User: The target is an Actinomycetes protein from peptidase inhibitor family I36, and the binder is a 78-residue minibinder.

Target sequence: MSTGTAYAQDSAARADGTRVTAPTHQTTVLNSGNDNASVDGVGQCAINQSKDCWAWIDKQNGTPCPSGHFCIYTNVWANEGGKVFSLYRCRDFTLRRWNGEGLYHNSNTGGAHGYLKGSGRNVLKDVAPGESGPYDFGPVYYVRAC

Starting binder sequence: MKIVDITGKLTLIYSDNYVSVIVPYKIDGKPPSMHFVISRPKSEEEMREKIEEVLKKVVKRLREEYDDVEIRIEGLLQ

Predicted starting complex, target first:
């Protein structure tokens, strides 16, 4: 897998999230009201250090992932949409209607990992501290924030 | 006073038309980040300009969030 670092040569086949571009075609449909992905128990609020929140991604001014949080992002490739879920509590969170590629970023402290899990709570992806990348969230039913 | 180090490499995740830019930084030893989405640059010059703009926005956000912050940027841009 090619994950770009600063000024690293991108790989059009893998590192550039080309599968998320297919969600750009779906994003036209999704921008008609279809970005309804959610995480149980996580409401919309300003991203902050002390609780779980989701917010619309602020592409222009930046969207924080606070220290001690595990962050997952819907539809970041879309022109008009995308949500960040900034997960603070150390527990499994249930994902609803996550239908395609998204991103993850682990801002946890203390060396804590996060985990993307399937329907049986089996670990699909072990996310090290500071790691980010694209992922197909279609089979992901749970996220363990630490 | 807070000291912020932007000393890690940026993470760039490319798609056909966009790049997600993740800017990790350290504040008091803790590792938050900021995420931006930019249009895909068409040249090295445009990439440099867009990254400079992203870093300026990071600085702006940090100065808005913290009344007294020193921001150190190493390595990636002059």
């Amino acid at each position: 897998m090619s994950t770009g670092t600063a000024y690293a040569q991108d790989s059009a086949a893998r590192a550039d999230g080309t599968r998320v571009t297919a969600p750009t075609h779906q994003t036209t449909v999704l921008n008609s009201g279809n970005d309804n992905a959610s995480v149980d128990g996580v409401g919309q609020c300003a991203i902050n250090q002390s609780k779980d929140c989701w917010a619309w991604i602020d592409k222009q001014n930046g969207t924080p992932c606070p220290s001690g949080h595990f962050c997952i992002y819907t539809n970041v490739w879309a022109n008009e949409g995308g949500k960040v879920f900034s997960l603070y509590r150390c527990r499994d969170f249930t994902l609803r209607r996550w239908n395609g590629e998204g991103l993850y970023h682990n801002s946890n402290t203390g060396g804590a990992h996060g985990y993307l899990k399937g329907s049986g709570r089996n670990v699909l992806k072990d996310v090290a501290p500071g790691e980010s990348g694209p992922y197909d969230f279609g089979p992901v039913y749970y996220v363990r924030a630490c | 006073m807070k000291i912020v180090d932007i000393t890690g490499k940026l993470t760039l995740i490319y798609s056909d038309n966009y790049v997600s830019v993740i800017v990790p930084y350290k504040i008091d030893g803790k590792p938050p980040s900021m995420h931006f989405v930019i249009s895909r640059p068409k040249s090295e010059e445009e990439m440099r300009e867009k990254i400079e703009e992203v870093l300026k926005k990071v600085v702006k956000r940090l100065r808005e969030e913290y009344d007294d912050v020193e921001i150190r940027i190493e390595g990636l841009l002059q």

Where does the binder sit?

Advisor: All structures and binding outcomes here are computed, not measured. The binder's fourth strand pairs with the target's backbone at Thr63 and Cys65, beside the target loop running from Ile57 to Gly62. Its second and third strands cover a neighbouring target surface that includes Trp77, Leu103 and His105.

User: With the starting design as the baseline, what does p.Pro32Lys/p.Leu76Ile do?

Advisor: It scores far below the baseline, so neither change is kept. Both positions lie in binder loops, where Pro32 rests against target Pro66 and Ser67, and Leu76 against target Tyr7. The new design has no reliable placement on the target. Losing proline's rigidity may loosen the approach to the pairing strand, but the two changes cannot be separated.

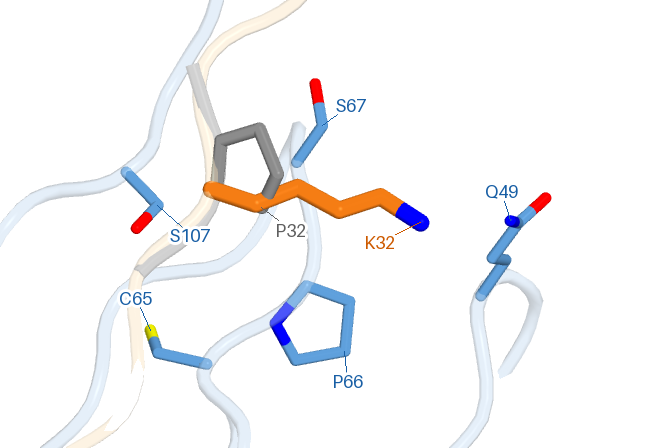
The p.Pro32Lys change overlaid on the earlier pose near target Pro66 and Ser67, with the old side chain gray, the new one orange and target residues blue. Each close-up shows one of several predicted models, with close polar atoms joined by dashes; the text goes by what most predictions agree on, which may be fewer bonds.

User: What about p.Tyr18Arg?

Advisor: The modelled interaction gets stronger, and this becomes the baseline. On the binder's third strand, Tyr18 lies against target Trp77 and hydrogen-bonds to Asn79. In a shifted pose, arginine does both and also bonds to the target backbone at Trp77 and Ala78. Its long reach and multiple hydrogen-bond donors plausibly suit this loop.

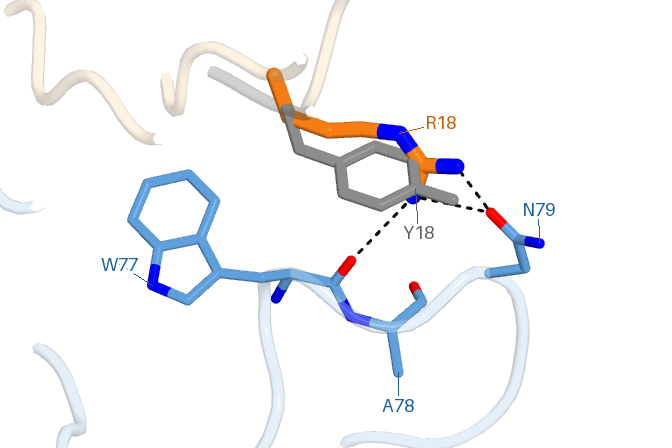
The p.Tyr18Arg change beside target Trp77, Ala78 and Asn79.

User: How does p.Ser20Phe/p.Val37Glu fare?

Advisor: Far below the baseline. Ser20, on the third strand, touches target Trp77, while Val37, on the fourth, packs against target Lys59 and pairs with its backbone. No dependable pose emerges with the replacements. Either the added bulk at 20 or the loss of a strand-favouring valine could be responsible.

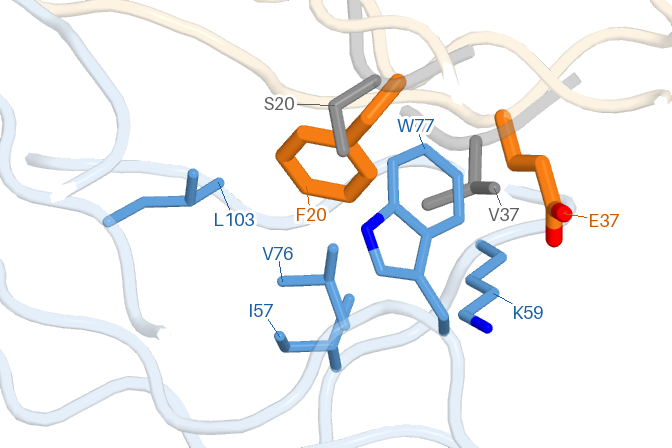
The p.Ser20Phe/p.Val37Glu changes with target Lys59, Trp77 and Leu103.

User: And p.Ser33Thr/p.Lys57Asn?

Advisor: The modelled interaction gets much weaker, and the baseline stays. Ser33, on the fourth strand, pairs with target Cys65 and hydrogen-bonds to His105. Lys57, on the binder's helix, bonds to the backbone of target Gln60. Threonine's extra methyl might crowd its site, and asparagine might fall short, but the pose is too uncertain to tell.

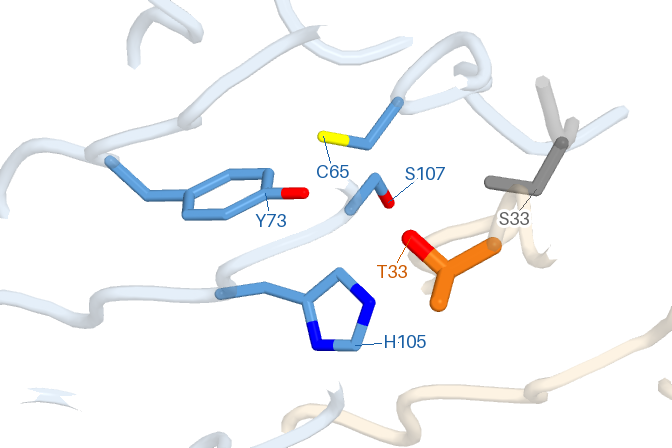
The p.Ser33Thr change near target Cys65, Tyr73 and His105.

User: What happens with p.Lys9Arg/p.Ser20Gly?

Advisor: This design scores far below the baseline and is dropped. Binder loop residue Lys9 has no stable target contact, whereas Arg9 comes near the like charge of target Arg19. Gly20 loses nearly all of serine's contact with target Trp77. The pose moves, bringing binder Lys30 against target Ser67. Repulsion and lost packing are both possible causes.

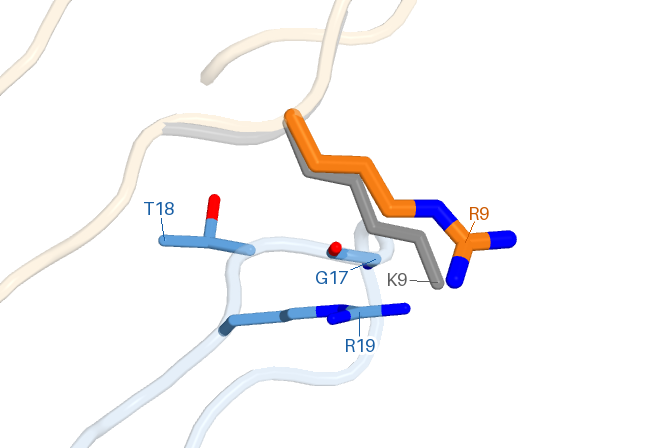
The p.Lys9Arg change near target Thr18 and Arg19, with the old binder overlaid on the new pose.

User: What does p.Phe36Pro do?

Advisor: It makes the modelled interaction far weaker and is not kept. Phe36, on the fourth strand, lies over target Asn61 and Gly62. With proline, the binder cannot be placed confidently. Proline removes both the aromatic ring and a backbone hydrogen-bond donor, so it probably costs packing and distorts the strand.

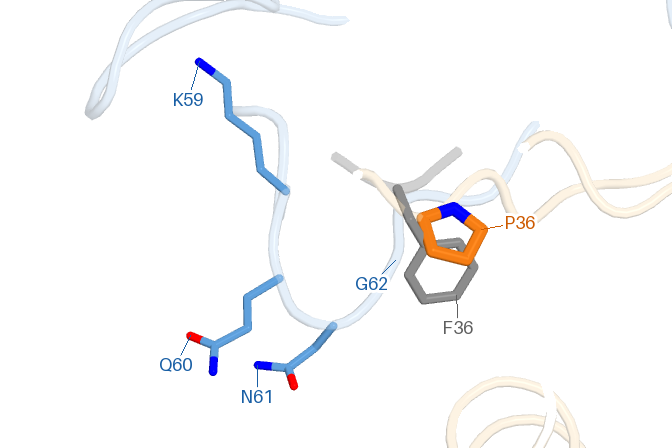
The p.Phe36Pro change overlaid on the earlier pose beside target Gln60, Asn61 and Gly62.

User: How about p.Lys9Arg alone?

Advisor: It scores about level with the baseline, which keeps Lys9. The pose shifts, but neither side chain holds a lasting target contact. This points to glycine at 20 as the likelier cause of the drop with p.Lys9Arg/p.Ser20Gly.

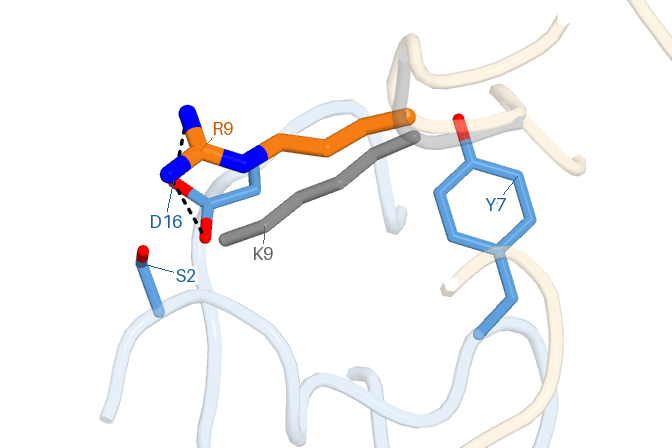
The p.Lys9Arg change with target Ser2, Tyr7 and Asp16, the old binder overlaid on the new pose.

User: And p.Asp16Trp?

Advisor: The modelled interaction gets weaker, so Asp16 stays. Neither residue at this binder loop position engages the target consistently. The pose changes, but the contacts do not explain the loss.

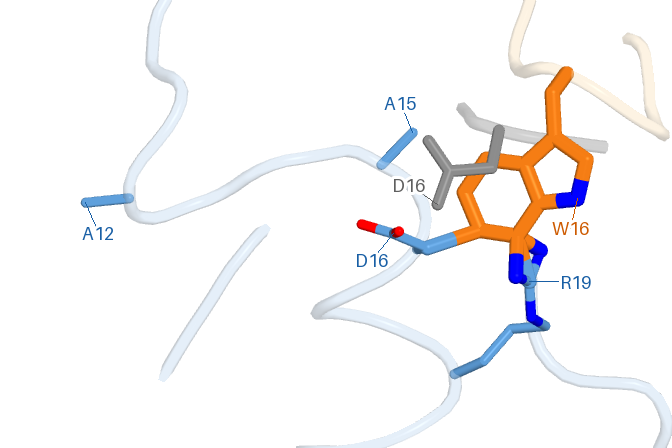
The p.Asp16Trp change with target Ala12, Ala15, Asp16 and Arg19.

User: Where does p.Arg18Tyr/p.Ser20Thr land?

Advisor: Far below the baseline, and it is discarded. It gives up Arg18's bonds to the target backbone and puts a branched side chain where Ser20 meets target Trp77, leaving no trustworthy pose. Since the starting design has a defined interface with Tyr18, threonine seems poorly tolerated at 20.

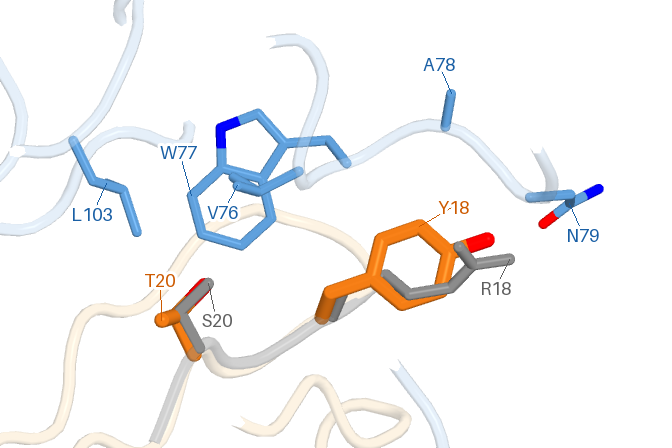
The p.Arg18Tyr/p.Ser20Thr changes overlaid on the earlier pose near target Trp77, Ala78 and Asn79.

User: What comes of p.Pro32Ile/p.Arg61Lys?

Advisor: A weaker modelled interaction, leaving the baseline unchanged. Ile32 keeps proline's contact with target Pro66 but not Ser67. On the binder's helix, Arg61 hydrogen-bonds to the backbone of target Asn61 and Gly62, whereas lysine only grazes Asn61.

As the pose shifts, binder Pro31 trades its backbone bond with target Ser107 for one with Ser67, and binder Met34 meets target Gly62 and Thr63. Binder Ile22 leaves target His105, and binder Arg18 loses its bond to target Trp77. Neither change can be blamed alone.

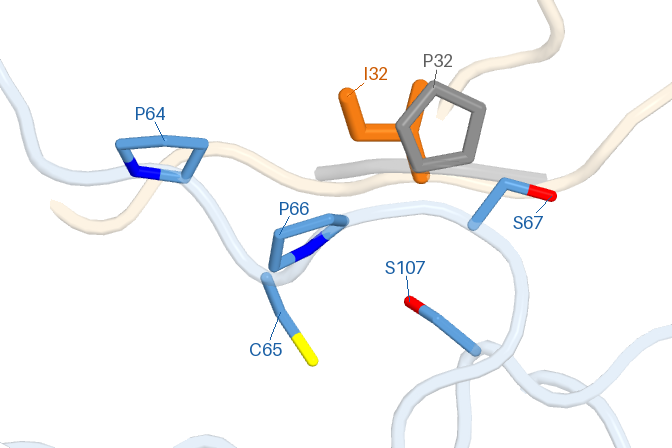
The p.Pro32Ile change near target Pro66 and Ser67, with the old binder overlaid on the new pose.

User: How does p.Arg18Glu/p.Arg61Lys compare?

Advisor: It scores above the baseline, and both changes carry forward. Glu18 gives up arginine's hydrogen bonds but stays against target Trp77 and forms a salt bridge with target Lys59. Binder Lys61 rests on target Asn61 and Gly62 instead of bonding to their backbone. In the shifted pose, target Trp77 gains contact with binder Val37 and loses it with Ile13, while binder His35 leaves target Val76.

The salt bridge is a plausible contributor, though neither change is isolated. Opposite charges may both suit position 18 because they find different partners.

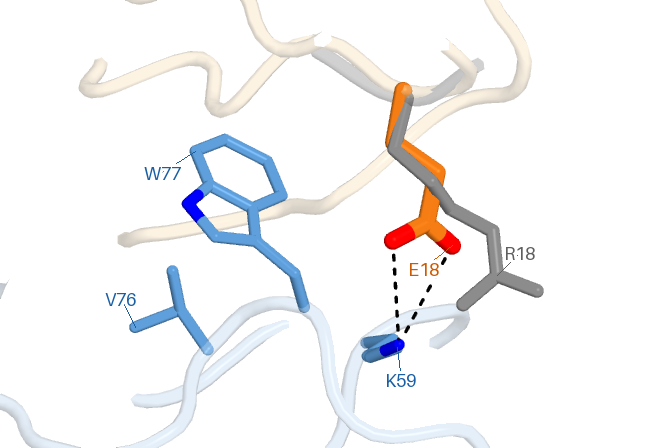
The p.Arg18Glu change near target Lys59 and Trp77, with the old binder overlaid on the new pose.

User: What about p.Ser15Gly?

Advisor: The modelled interaction is essentially unchanged, and Ser15 remains. This binder loop serine leans on target Trp77, which glycine hardly reaches in the altered pose. That particular contact appears to matter little.

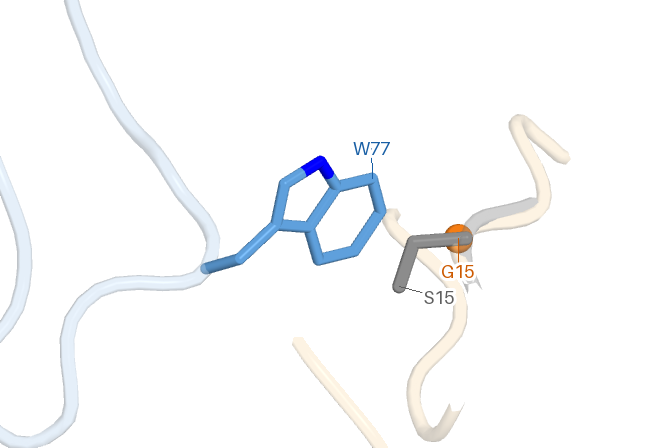
The p.Ser15Gly change beside target Trp77.

User: And p.Ser20Phe/p.Lys61Thr?

Advisor: The design falls far below the baseline and is set aside. Where serine touches only target Trp77, Phe20 also reaches Tyr73, Val76 and Leu103. Thr61, however, loses lysine's hold on target Asn61 and Gly62. The binder shifts, so its Met34 meets target Gly62, its His35 bonds to target Tyr73, and its Val37 leaves Trp77. Both designs containing Phe20 do badly, suggesting that bulk is unwelcome there, although each carries a second change.

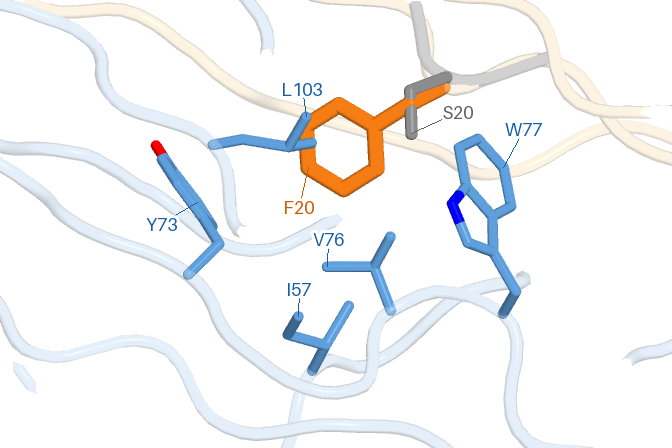
The p.Ser20Phe change among target Tyr73, Val76, Trp77 and Leu103.

User: What happens with p.Phe36Asn?

Advisor: The modelled interaction becomes much weaker, so Phe36 stays. In this baseline its ring covers target Gln60, Asn61 and Gly62, while the asparagine design has no convincing pose. Together with the proline result, this suggests that the target loop favours a broad nonpolar side chain on a regular strand.

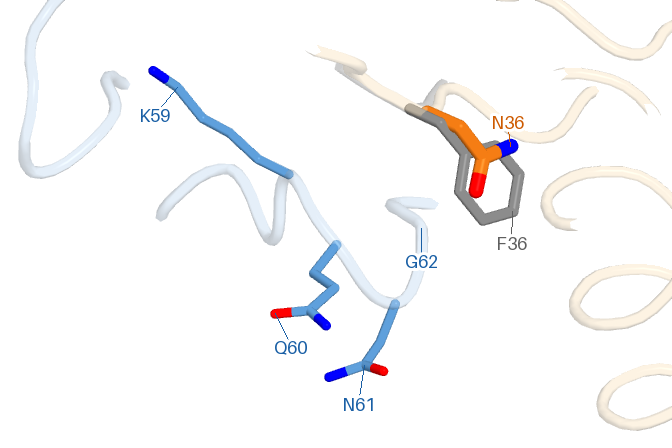
The p.Phe36Asn change overlaid on the earlier pose beside target Gln60, Asn61 and Gly62.

User: How does p.Pro31Leu do?

Advisor: It scores roughly the same as the baseline and is not adopted. Binder loop residue Pro31 touches target Thr109 and makes a backbone hydrogen bond to Ser107, while leucine's backbone bonds to target Ser67 instead. With the shift, binder Lys30 meets Ser67, and target Gly62 gains binder Met34 but loses Lys61. The exchanges may simply balance.

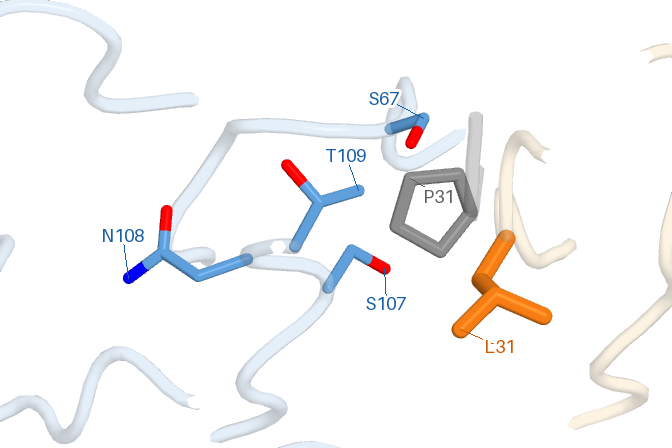
The p.Pro31Leu change with target Ser67, Ser107 and Thr109.

User: What does p.Met34Tyr/p.His35Phe do?

Advisor: It scores below the baseline, so neither change is kept. On the fourth strand, Met34 only brushes target Thr63 and Pro64, whereas tyrosine packs against both and Gly62. Phe35 keeps histidine's backbone pairing with target Thr63 and contact with Tyr73, adding target Ile57, Val76 and Leu103.

The pose moves too: binder Lys30 meets target Ser67, binder Lys61 bonds to the backbone of target Asn61, and binder Val37 leaves target Trp77. The larger rings may displace the strand, but the contacts do not settle the cause.

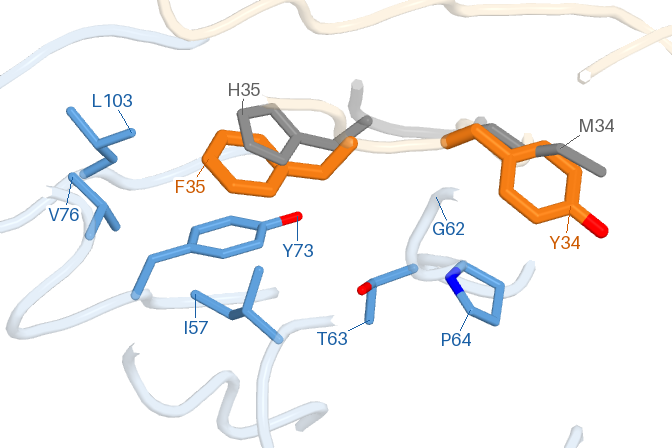
The p.Met34Tyr/p.His35Phe changes with target Thr63, Pro64, Tyr73 and Leu103.

User: Which design is best overall?

Advisor: The one carrying p.Tyr18Glu/p.Arg61Lys relative to the start. It scores far above the starting design, and its interface is predicted with confidence.

Final binder sequence: MKIVDITGKLTLIYSDNEVSVIVPYKIDGKPPSMHFVISRPKSEEEMREKIEEVLKKVVKKLREEYDDVEIRIEGLLQ

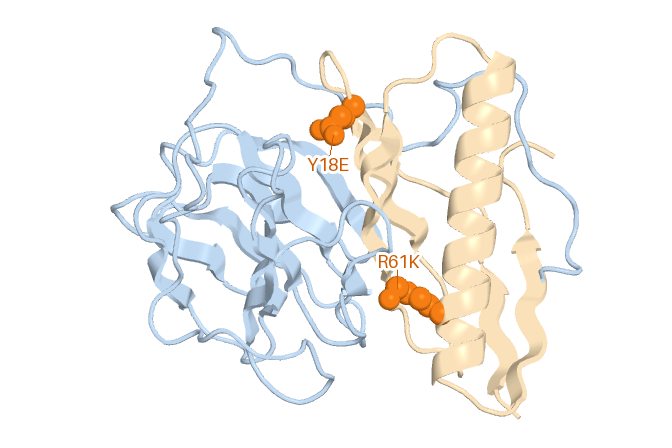
The whole final complex, with the target pale blue, the binder pale orange and the p.Tyr18Glu/p.Arg61Lys side chains as orange spheres.

User: So what does this target want from a binder?

Advisor: The predictions favour a strand that pairs with the target's backbone, through binder Ser33, His35 and Val37 to target Cys65, Thr63 and Lys59 respectively. Along it, small polar Ser33 bonds to target His105, compact nonpolar Val37 meets target Trp77, and Phe36, the clearest individual requirement, lays an aromatic ring across target Gln60 to Gly62.

Beside target Trp77, they favour serine at binder position 20 and a side chain at 18 that finds a polar partner: arginine reaching the target backbone or, best so far, glutamate reaching target Lys59 in a design that also has Lys61. Long, basic side chains at binder positions 57 and 61 reach the target loop from the helix. Binder Ile13 and Ile22, both untested, supply nonpolar packing against target Leu103 and His105.

The predictions argue against proline or asparagine at binder position 36 and tryptophan at 16. On the less certain evidence of paired changes, they also disfavour replacing Ser20, Pro32, Ser33 or Val37, shortening the side chains at 57 or 61 to asparagine or threonine, and enlarging 34 and 35 together. Positions 9, 15 and 31 tolerate the changes tried, and extra packing does not by itself mean a stronger modelled interaction.